The target is heat shock protein HspQ from an Oceanospirillaceae bacterium.

Target sequence: MQIPQAKFNIGQVVRHKHFGFRGVIFEVDFEYALDEAWYQEACKALHNIGQPSIEKQQPFYHILTDGSEHESYVSEQNLEYANTDQPVQHKGIDRWFSVDYSGEYKPRFSIN

Starting minibinder sequence: SREEVMEEVIEELEEDEREMFREAVEDSGVSEEDRFDFLIFFLQIFSPNRPDARELLERLAAQ

This is the structural model for those sequences.
């Protein structure tokens, strides 16, 4: 079985396809890694509104949500690239990234 | 009722989240009938990391 390749990388700015918020990715799970009950409730809700189920065997992203005190957890299928014209505002940015003058988010930690 | 619980949950969201949700409903064209499940999907995004969002989601899911 081939491990899914992630479309987005740590430090990239993304936007949620349905809710429109932007954020910066700070961690990647290569398949759904959280609570089964919440997965099933999301899929049930999506089914009821005629939207595709969320597949577990895809990347899921931990996101510093722009303008929020909080983080979000979003499947790859629900994300798209977002412009970087405006900085992402989140208190966690300085923990995970250095931000250069061009607005790029450079990870402080190496992935090994 | 489902409608009453949904309205209560929306009013208990943080102001930025409530506005985000309402804008998403308007932009997506989600019907009034589907709004309840759209809110469940919205909260699921945040609930694993937040006890308050998790509690709101549980109230909706109980309907």
């Amino acid at each position: 079985m081939q491990i899914p390749q992630a479309k987005f990388n740590i430090g990239q700015v993304v936007r949620h396809k349905h809710f429109g918020f932007r954020g910066v990715i700070f961690e990647v799970d290569f398949e759904y890694a959280l609570d089964e009950a919440w997965y099933q409730e999301a899929c049930k809700a999506l089914h009821n509104i005629g939207q595709p189920s969320i597949e577990k065997q895809q990347p899921f992203y931990h996101i510093l949500t722009d303008g929020s005190e909080h983080e979000s957890y979003v499947s790859e299928q629900n994300l798209e690239y977002a412009n970087t014209d405006q900085p992402v505002q989140h208190k966690g940015i300085d923990r995970w990234f250095s931000v250069d003058y061009s607005g790029e988010y450079k990870p402080r930690f190496s992935i090994n | 009722s489902r409608e009453e619980v949904m309205e209560e949950v929306i009013e208990e969201l943080e102001e930025d989240e409530r506005e985000m949700f309402r804008e998403a409903v308007e932009d997506s064209g989600v019907s009034e009938e589907d709004r309840f499940d759209f809110l469940i999907f919205f909260l699921q995004i945040f609930s694993p990391n937040r006890p308050d969002a998790r509690e709101l989601l549980e109230r909706l899911a109980a309907q």

All structures and binding effects described here are computed predictions, not measurements.

## Candidate 1: position 40

The starting design is the first parent, the best design so far on which swaps are made. Here the swap is isoleucine 40 to valine, in the binder's third helix, where Ile40 rests against target Ala45. Predicted affinity is essentially unchanged, and the parent stays. Valine still reaches Ala45, so isoleucine's extra carbon seems to add little.

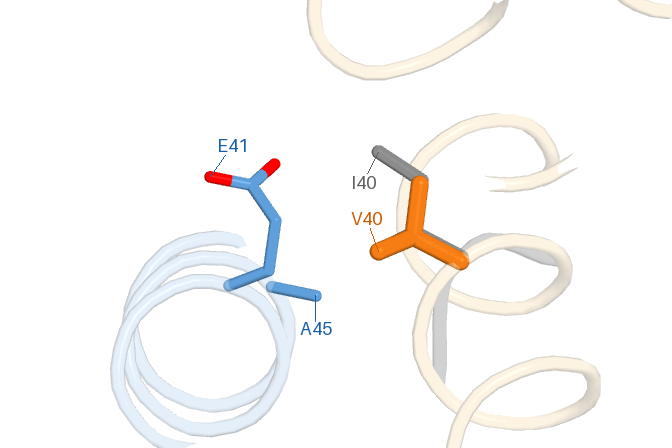
Isoleucine 40 (old side chain, gray) to valine (new, orange), with target Glu41 and Ala45 in blue. Only one of the repeated predictions is pictured each time, with dashes for its possible hydrogen bonds; only those that persist from model to model count as bonds in the text.

## Candidate 2: positions 34, 38 and 42

This candidate changes aspartate 34 to methionine, phenylalanine 38 to threonine and phenylalanine 42 to leucine. The aspartate touches target Ile49, and both rings meet target Phe19. Predicted affinity falls sharply. Met34 finds no lasting partner, while Thr38 and Leu42 still touch Phe19. Smaller side chains may cover that ring less well, though no swap is tested alone.

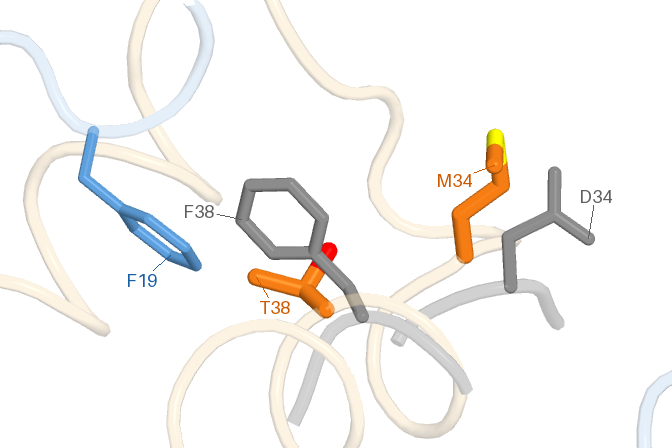
Phenylalanine 38 to threonine and aspartate 34 to methionine, with target Phe19.

## Candidate 3: position 50

In the loop after the third helix, swapping arginine 50 to proline replaces a residue lying against target His70. The change is computed to be strongly unfavorable. Proline only grazes target Leu34 and Trp38. Binder Glu14 loses its hydrogen bond to His70, and binder Ile45 and Phe46 leave target Ser72. Proline's constrained backbone probably reshapes the loop and shifts the binder.

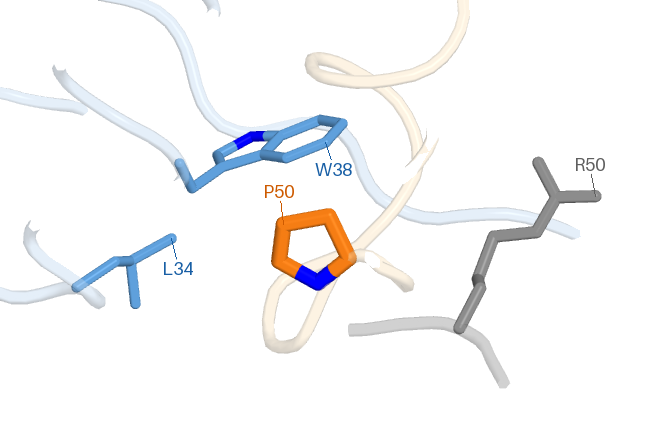
Arginine 50 to proline, with target Leu34 and Trp38.

## Candidate 4: positions 46, 49 and 58

The swaps are phenylalanine 46 to aspartate, asparagine 49 to isoleucine and glutamate 58 to aspartate. Phe46 sits against target Phe21 and Ser72, Asn49 brushes target Glu71, and Glu58 has no stable contact. Predicted affinity falls steeply, and no reliable bound arrangement emerges. Placing a charge beside the nonpolar Phe21 ring is one plausible cause.

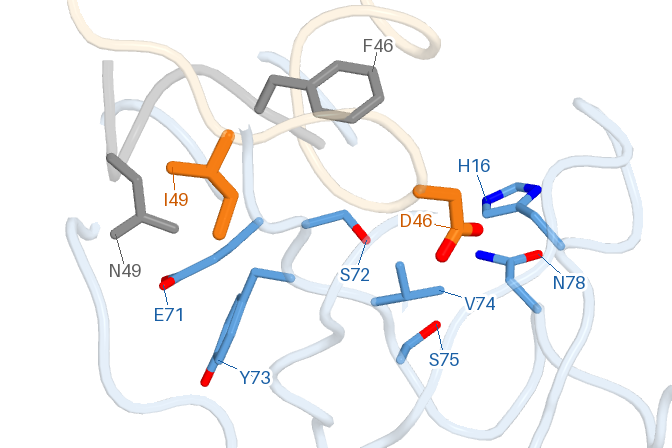
Phenylalanine 46 to aspartate and asparagine 49 to isoleucine, with target Glu71, Ser72 and Tyr73.

## Candidate 5: positions 14, 42 and 50

Glutamate 14 to asparagine comes with phenylalanine 42 to methionine and arginine 50 to glycine. In the parent, Glu14 and Arg50 engage target His70, and Phe42 touches target Phe19. The set is computed to be highly unfavorable. The binder cannot be placed with confidence, perhaps because two separate attachment points are disturbed at once.

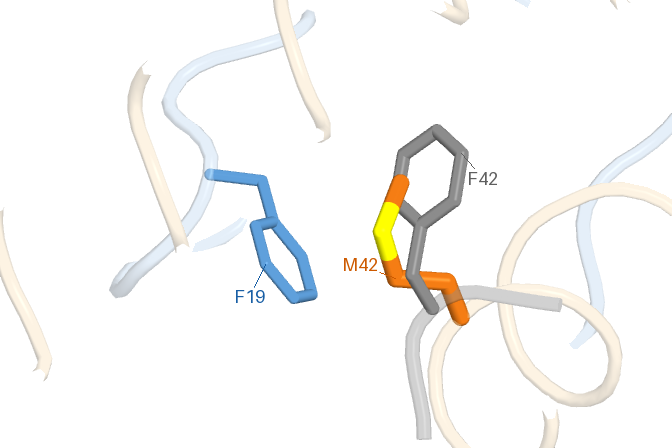
Phenylalanine 42 to methionine, with target Phe19.

## Candidate 6: position 41

The swap of phenylalanine 41 to tryptophan alters a third-helix residue nestled among target His16, His18, Phe19 and Leu46. Predicted affinity rises, and this candidate becomes the parent. Trp41 keeps His18, Phe19 and Leu46 but not His16, while binder Ile45 and Phe46 lose target Ser72. The contacts alone do not explain the gain, but the broader indole ring may fill this aromatic and aliphatic hollow better.

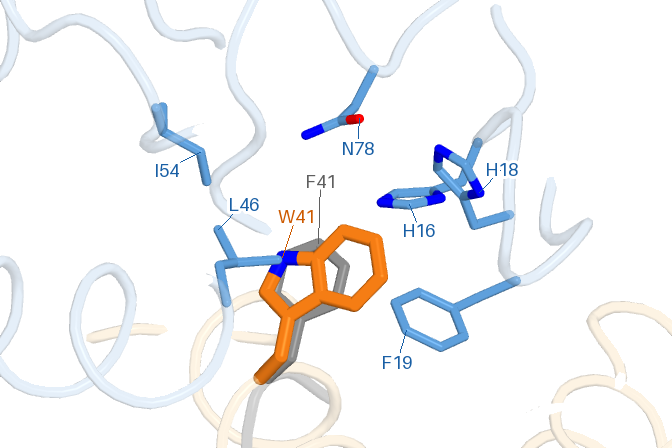
Phenylalanine 41 to tryptophan, with target His16, His18, Phe19 and Leu46.

## Candidate 7: positions 14, 16 and 57

This candidate takes glutamate 14 to threonine, aspartate 16 to glutamate and leucine 57 to phenylalanine. Glu14 hydrogen-bonds to target His70, Asp16 skims target Gly67, and Leu57 leans on target Trp38. Predicted affinity falls. Phe57 keeps Trp38 and adds target Glu41, and Glu16 still skims Gly67, but Thr14 has no steady partner. The lost hydrogen bond may outweigh the added contact.

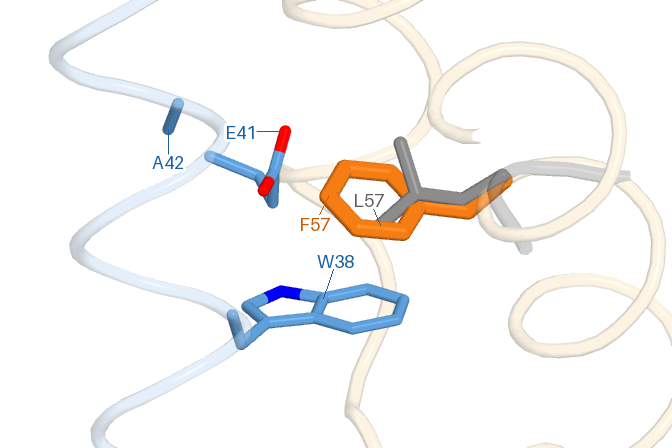
Leucine 57 to phenylalanine, with target Trp38, Glu41 and Ala42.

## Candidate 8: positions 20, 41 and 46

Methionine 20 to phenylalanine joins tryptophan 41 to methionine and phenylalanine 46 to lysine. Met20 touches target Phe19 and Phe21, Trp41 occupies its hollow, and Phe46 now just brushes target Glu71. The result is a large fall in predicted affinity. Met41 meets target Leu46 and Ile49 but loses His18 and Phe19, Phe20 retains only Phe21, and Lys46 makes glancing contacts. Uncovering target Phe19 is a likely contributor.

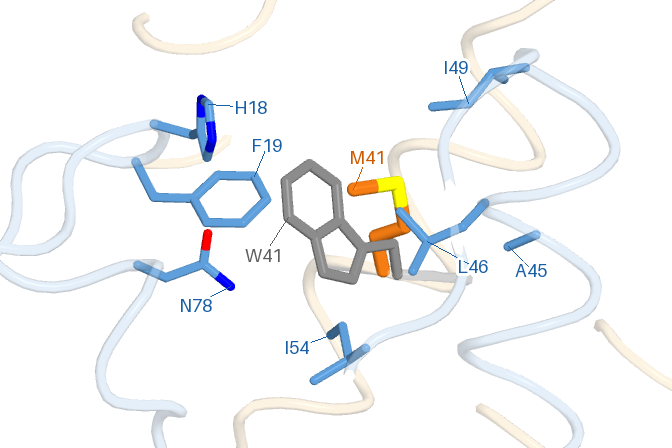
Tryptophan 41 to methionine, with target His18, Phe19, Leu46 and Ile49.

## Candidate 9: position 53

In the fourth helix, alanine 53 to leucine enlarges a residue with no regular target contact. The swap is computed to be about neutral and is not kept. Although binder Trp41 and Phe46 pick up contacts, leucine itself does not engage the target, which probably explains why its bulk matters little.

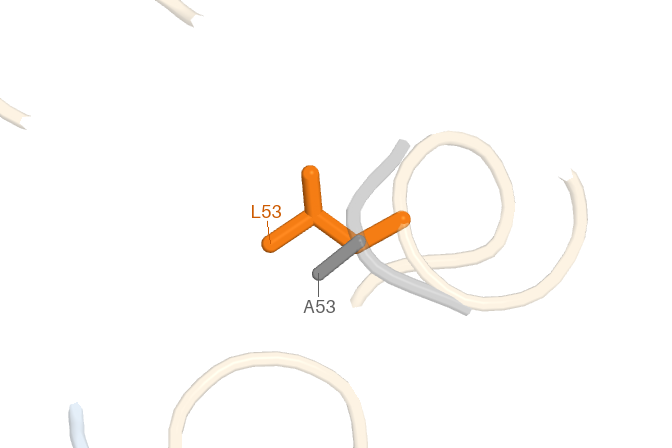
Alanine 53 to leucine, with no target residue close enough to draw.

## Candidate 10: positions 20, 37 and 38

Here the swaps are methionine 20 to glutamine, aspartate 37 to asparagine and phenylalanine 38 to leucine. Met20 covers target Phe19 and Phe21, Asp37 touches target Ala45 and hydrogen-bonds to target Asn48, and Phe38 meets Phe19. Together they are computed to be very unfavorable. Asn37 preserves the hydrogen bond and Leu38 still reaches Phe19, but polar Gln20 hardly meets either ring. Poorer nonpolar coverage of those rings may be responsible.

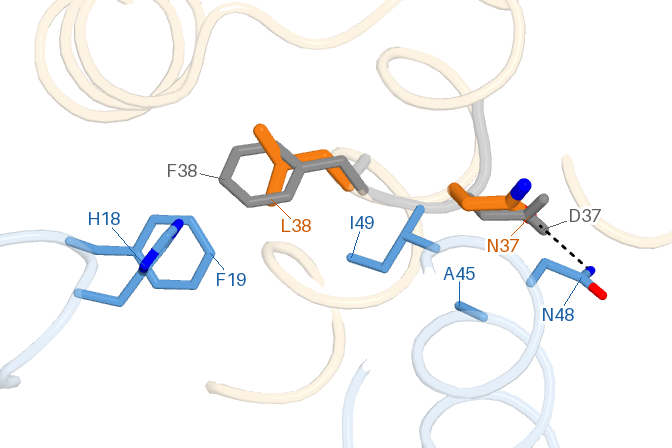
Aspartate 37 to asparagine and phenylalanine 38 to leucine, with target Phe19, Ala45, Asn48 and Ile49.

## Candidate 11: position 48

Proline 48 to tyrosine changes a loop residue resting on target Leu34. Predicted affinity holds roughly level, so the parent stays. Tyrosine keeps Leu34 and also reaches target His62. The site seems to have room for a ring without rewarding it.

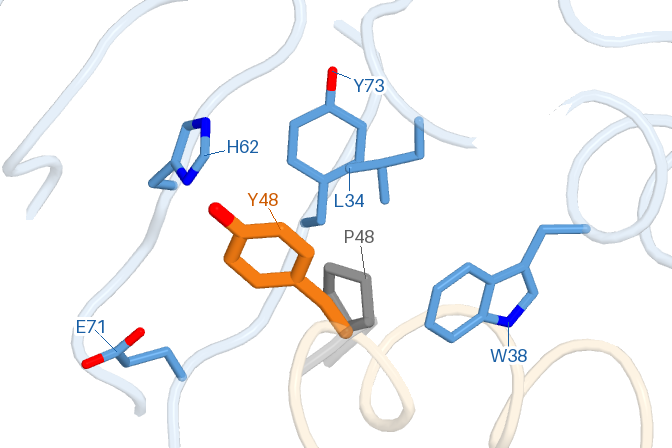
Proline 48 to tyrosine, with target Leu34, His62 and Tyr73.

## Candidate 12: positions 40, 42 and 61

This candidate combines isoleucine 40 to phenylalanine, phenylalanine 42 to valine and alanine 61 to leucine. The old residues touch target Ala45, Phe19 and Glu41, respectively. Predicted affinity falls far below the parent's, leaving no dependable model of the complex. Crowding at positions 40 and 61 could contribute, as could the missing ring at 42.

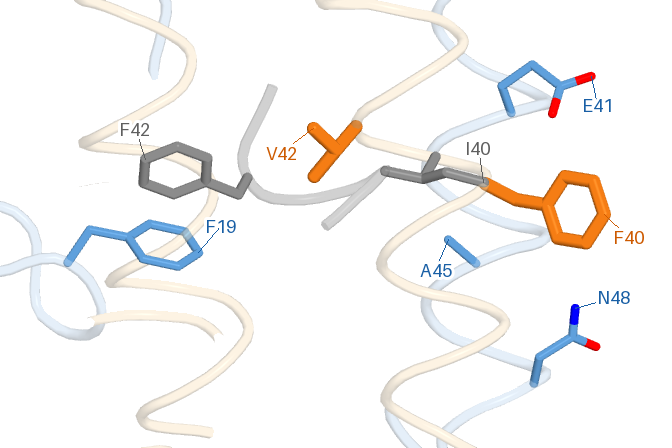
Isoleucine 40 to phenylalanine and phenylalanine 42 to valine, with target Phe19, Glu41 and Ala45.

## Candidate 13: positions 37, 42 and 50

Aspartate 37 to tryptophan accompanies phenylalanine 42 to isoleucine and arginine 50 to leucine. Asp37 hydrogen-bonds to target Asn48, while Phe42 and Arg50 contact target Phe19 and His70, respectively. The combination is computed to be severely unfavorable, and the binder's placement becomes uncertain. Tryptophan cannot accept a hydrogen bond as aspartate does, which may compound the loss of the Phe42 ring.

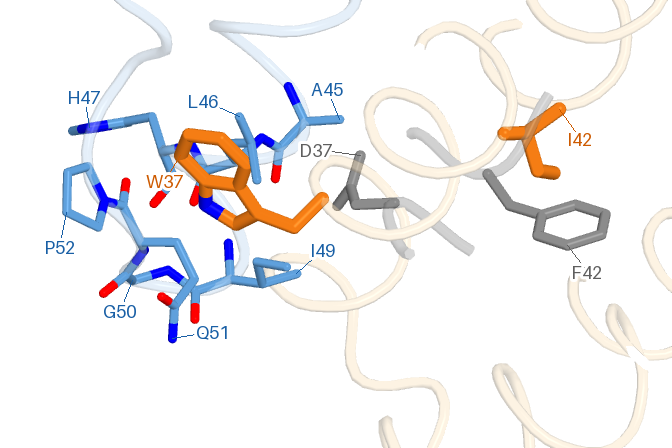
Aspartate 37 to tryptophan and phenylalanine 42 to isoleucine, with target Ala45, Leu46 and Ile49.

## Candidate 14: position 50

Arginine 50 to serine shortens the loop residue beside target His70. Predicted affinity barely moves, and the swap is not carried forward. Serine still touches His70. Elsewhere, binder Glu14 loses its hydrogen bond to that histidine as binder Glu17 gains one to target Ser68. Arginine's charge appears dispensable, supporting the idea that proline's trouble here lies in the backbone.

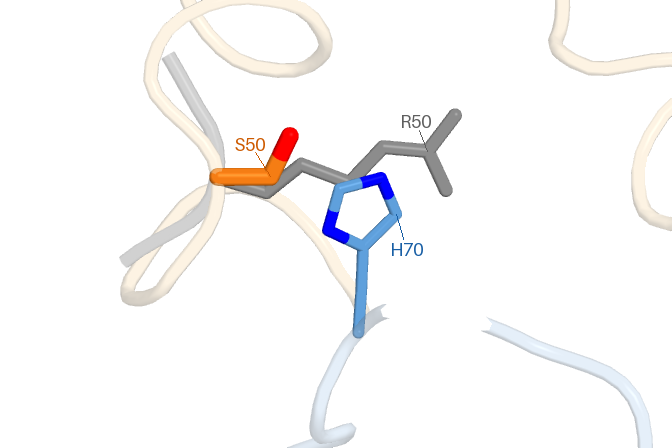
Arginine 50 to serine, with target His70.

## Candidate 15: positions 17, 44 and 48

The swaps are glutamate 17 to leucine, glutamine 44 to phenylalanine and proline 48 to threonine. Glu17, in the second helix, grazes target His70. Gln44 touches target Trp38 and Ala42 and hydrogen-bonds with Trp38, while Pro48 rests on target Leu34. The set is computed to be favorable and becomes the parent.

Leu17 now settles against His70. Phe44 gives up the hydrogen bonding but keeps both neighbors and adds target Tyr32, and Thr48 adds target Tyr73. Binder Asp16 also gains hydrogen bonds to target Ser68 and the backbone of target Glu69. A ring plausibly suits the aromatic surroundings of position 44, but no single swap can take the credit.

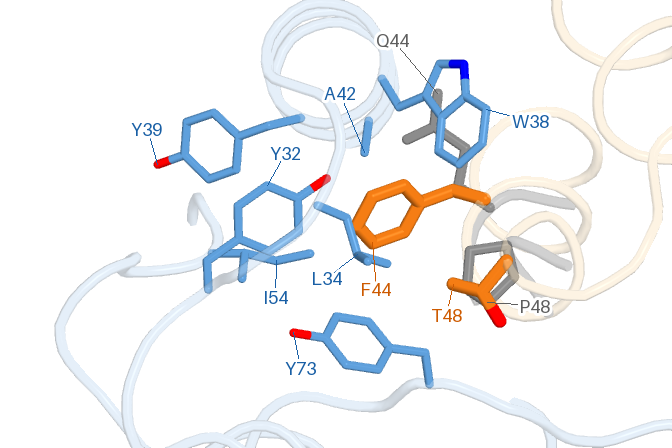
Glutamine 44 to phenylalanine and proline 48 to threonine, with target Tyr32, Leu34, Trp38 and Tyr73.

## Candidate 16: positions 34, 38 and 42

This candidate changes aspartate 34 to asparagine, phenylalanine 38 to arginine and phenylalanine 42 to glycine. Asp34 contacts target Ile49, and both rings lie against target Phe19. Predicted affinity falls heavily, with no trustworthy bound structure. Phe19 probably loses its nonpolar cover, and glycine may also weaken the helix.

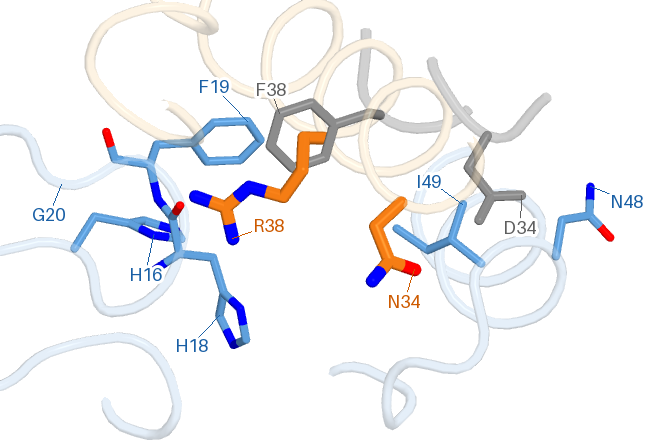
Phenylalanine 38 to arginine and aspartate 34 to asparagine, with target His18, Phe19 and Ile49.

## What the target wants

The best design is candidate 15, which carries Leu17, Trp41, Phe44 and Thr48 and has a predicted affinity far above the starting design's.

Final sequence: SREEVMEEVIEELEEDLREMFREAVEDSGVSEEDRFDFLIWFLFIFSTNRPDARELLERLAAQ

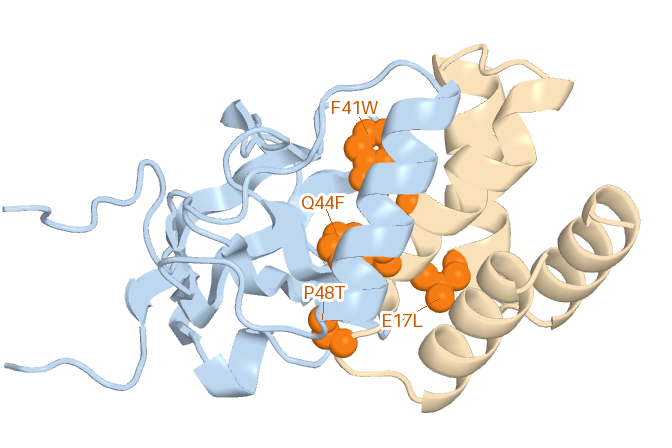
The final complex, with the target pale blue, the binder pale orange and side chains that differ from the start as orange spheres.

The predictions favor an aromatic face on the binder's third helix. Tryptophan at 41, beside target His18, Phe19 and Leu46, is the only improvement isolated by a single swap. Binder Phe38, Phe42 and Ala24 also surround target Phe19, while binder Met20, Ile45 and Phe46 cover target Phe21. The Ile45 backbone hydrogen-bonds to that of target Tyr73. Phenylalanine at 44, leucine at 17 and threonine at 48 are favored as a group.

Around this core, the modelled interface uses polar side chains: binder Asp37 bonds to target Asn48, binder Asn49 to target Glu71, and binder Glu14, Asp16 and Arg50 to target His70. Valine at 40, tyrosine at 48, serine at 50 and leucine at 53 make little predicted difference.

The predictions argue against proline at 50, and against smaller or polar replacements for the residues covering target Phe19 and Phe21. Every candidate that replaces binder Phe38, Phe42 or Phe46 fares far worse, although each also carries other swaps.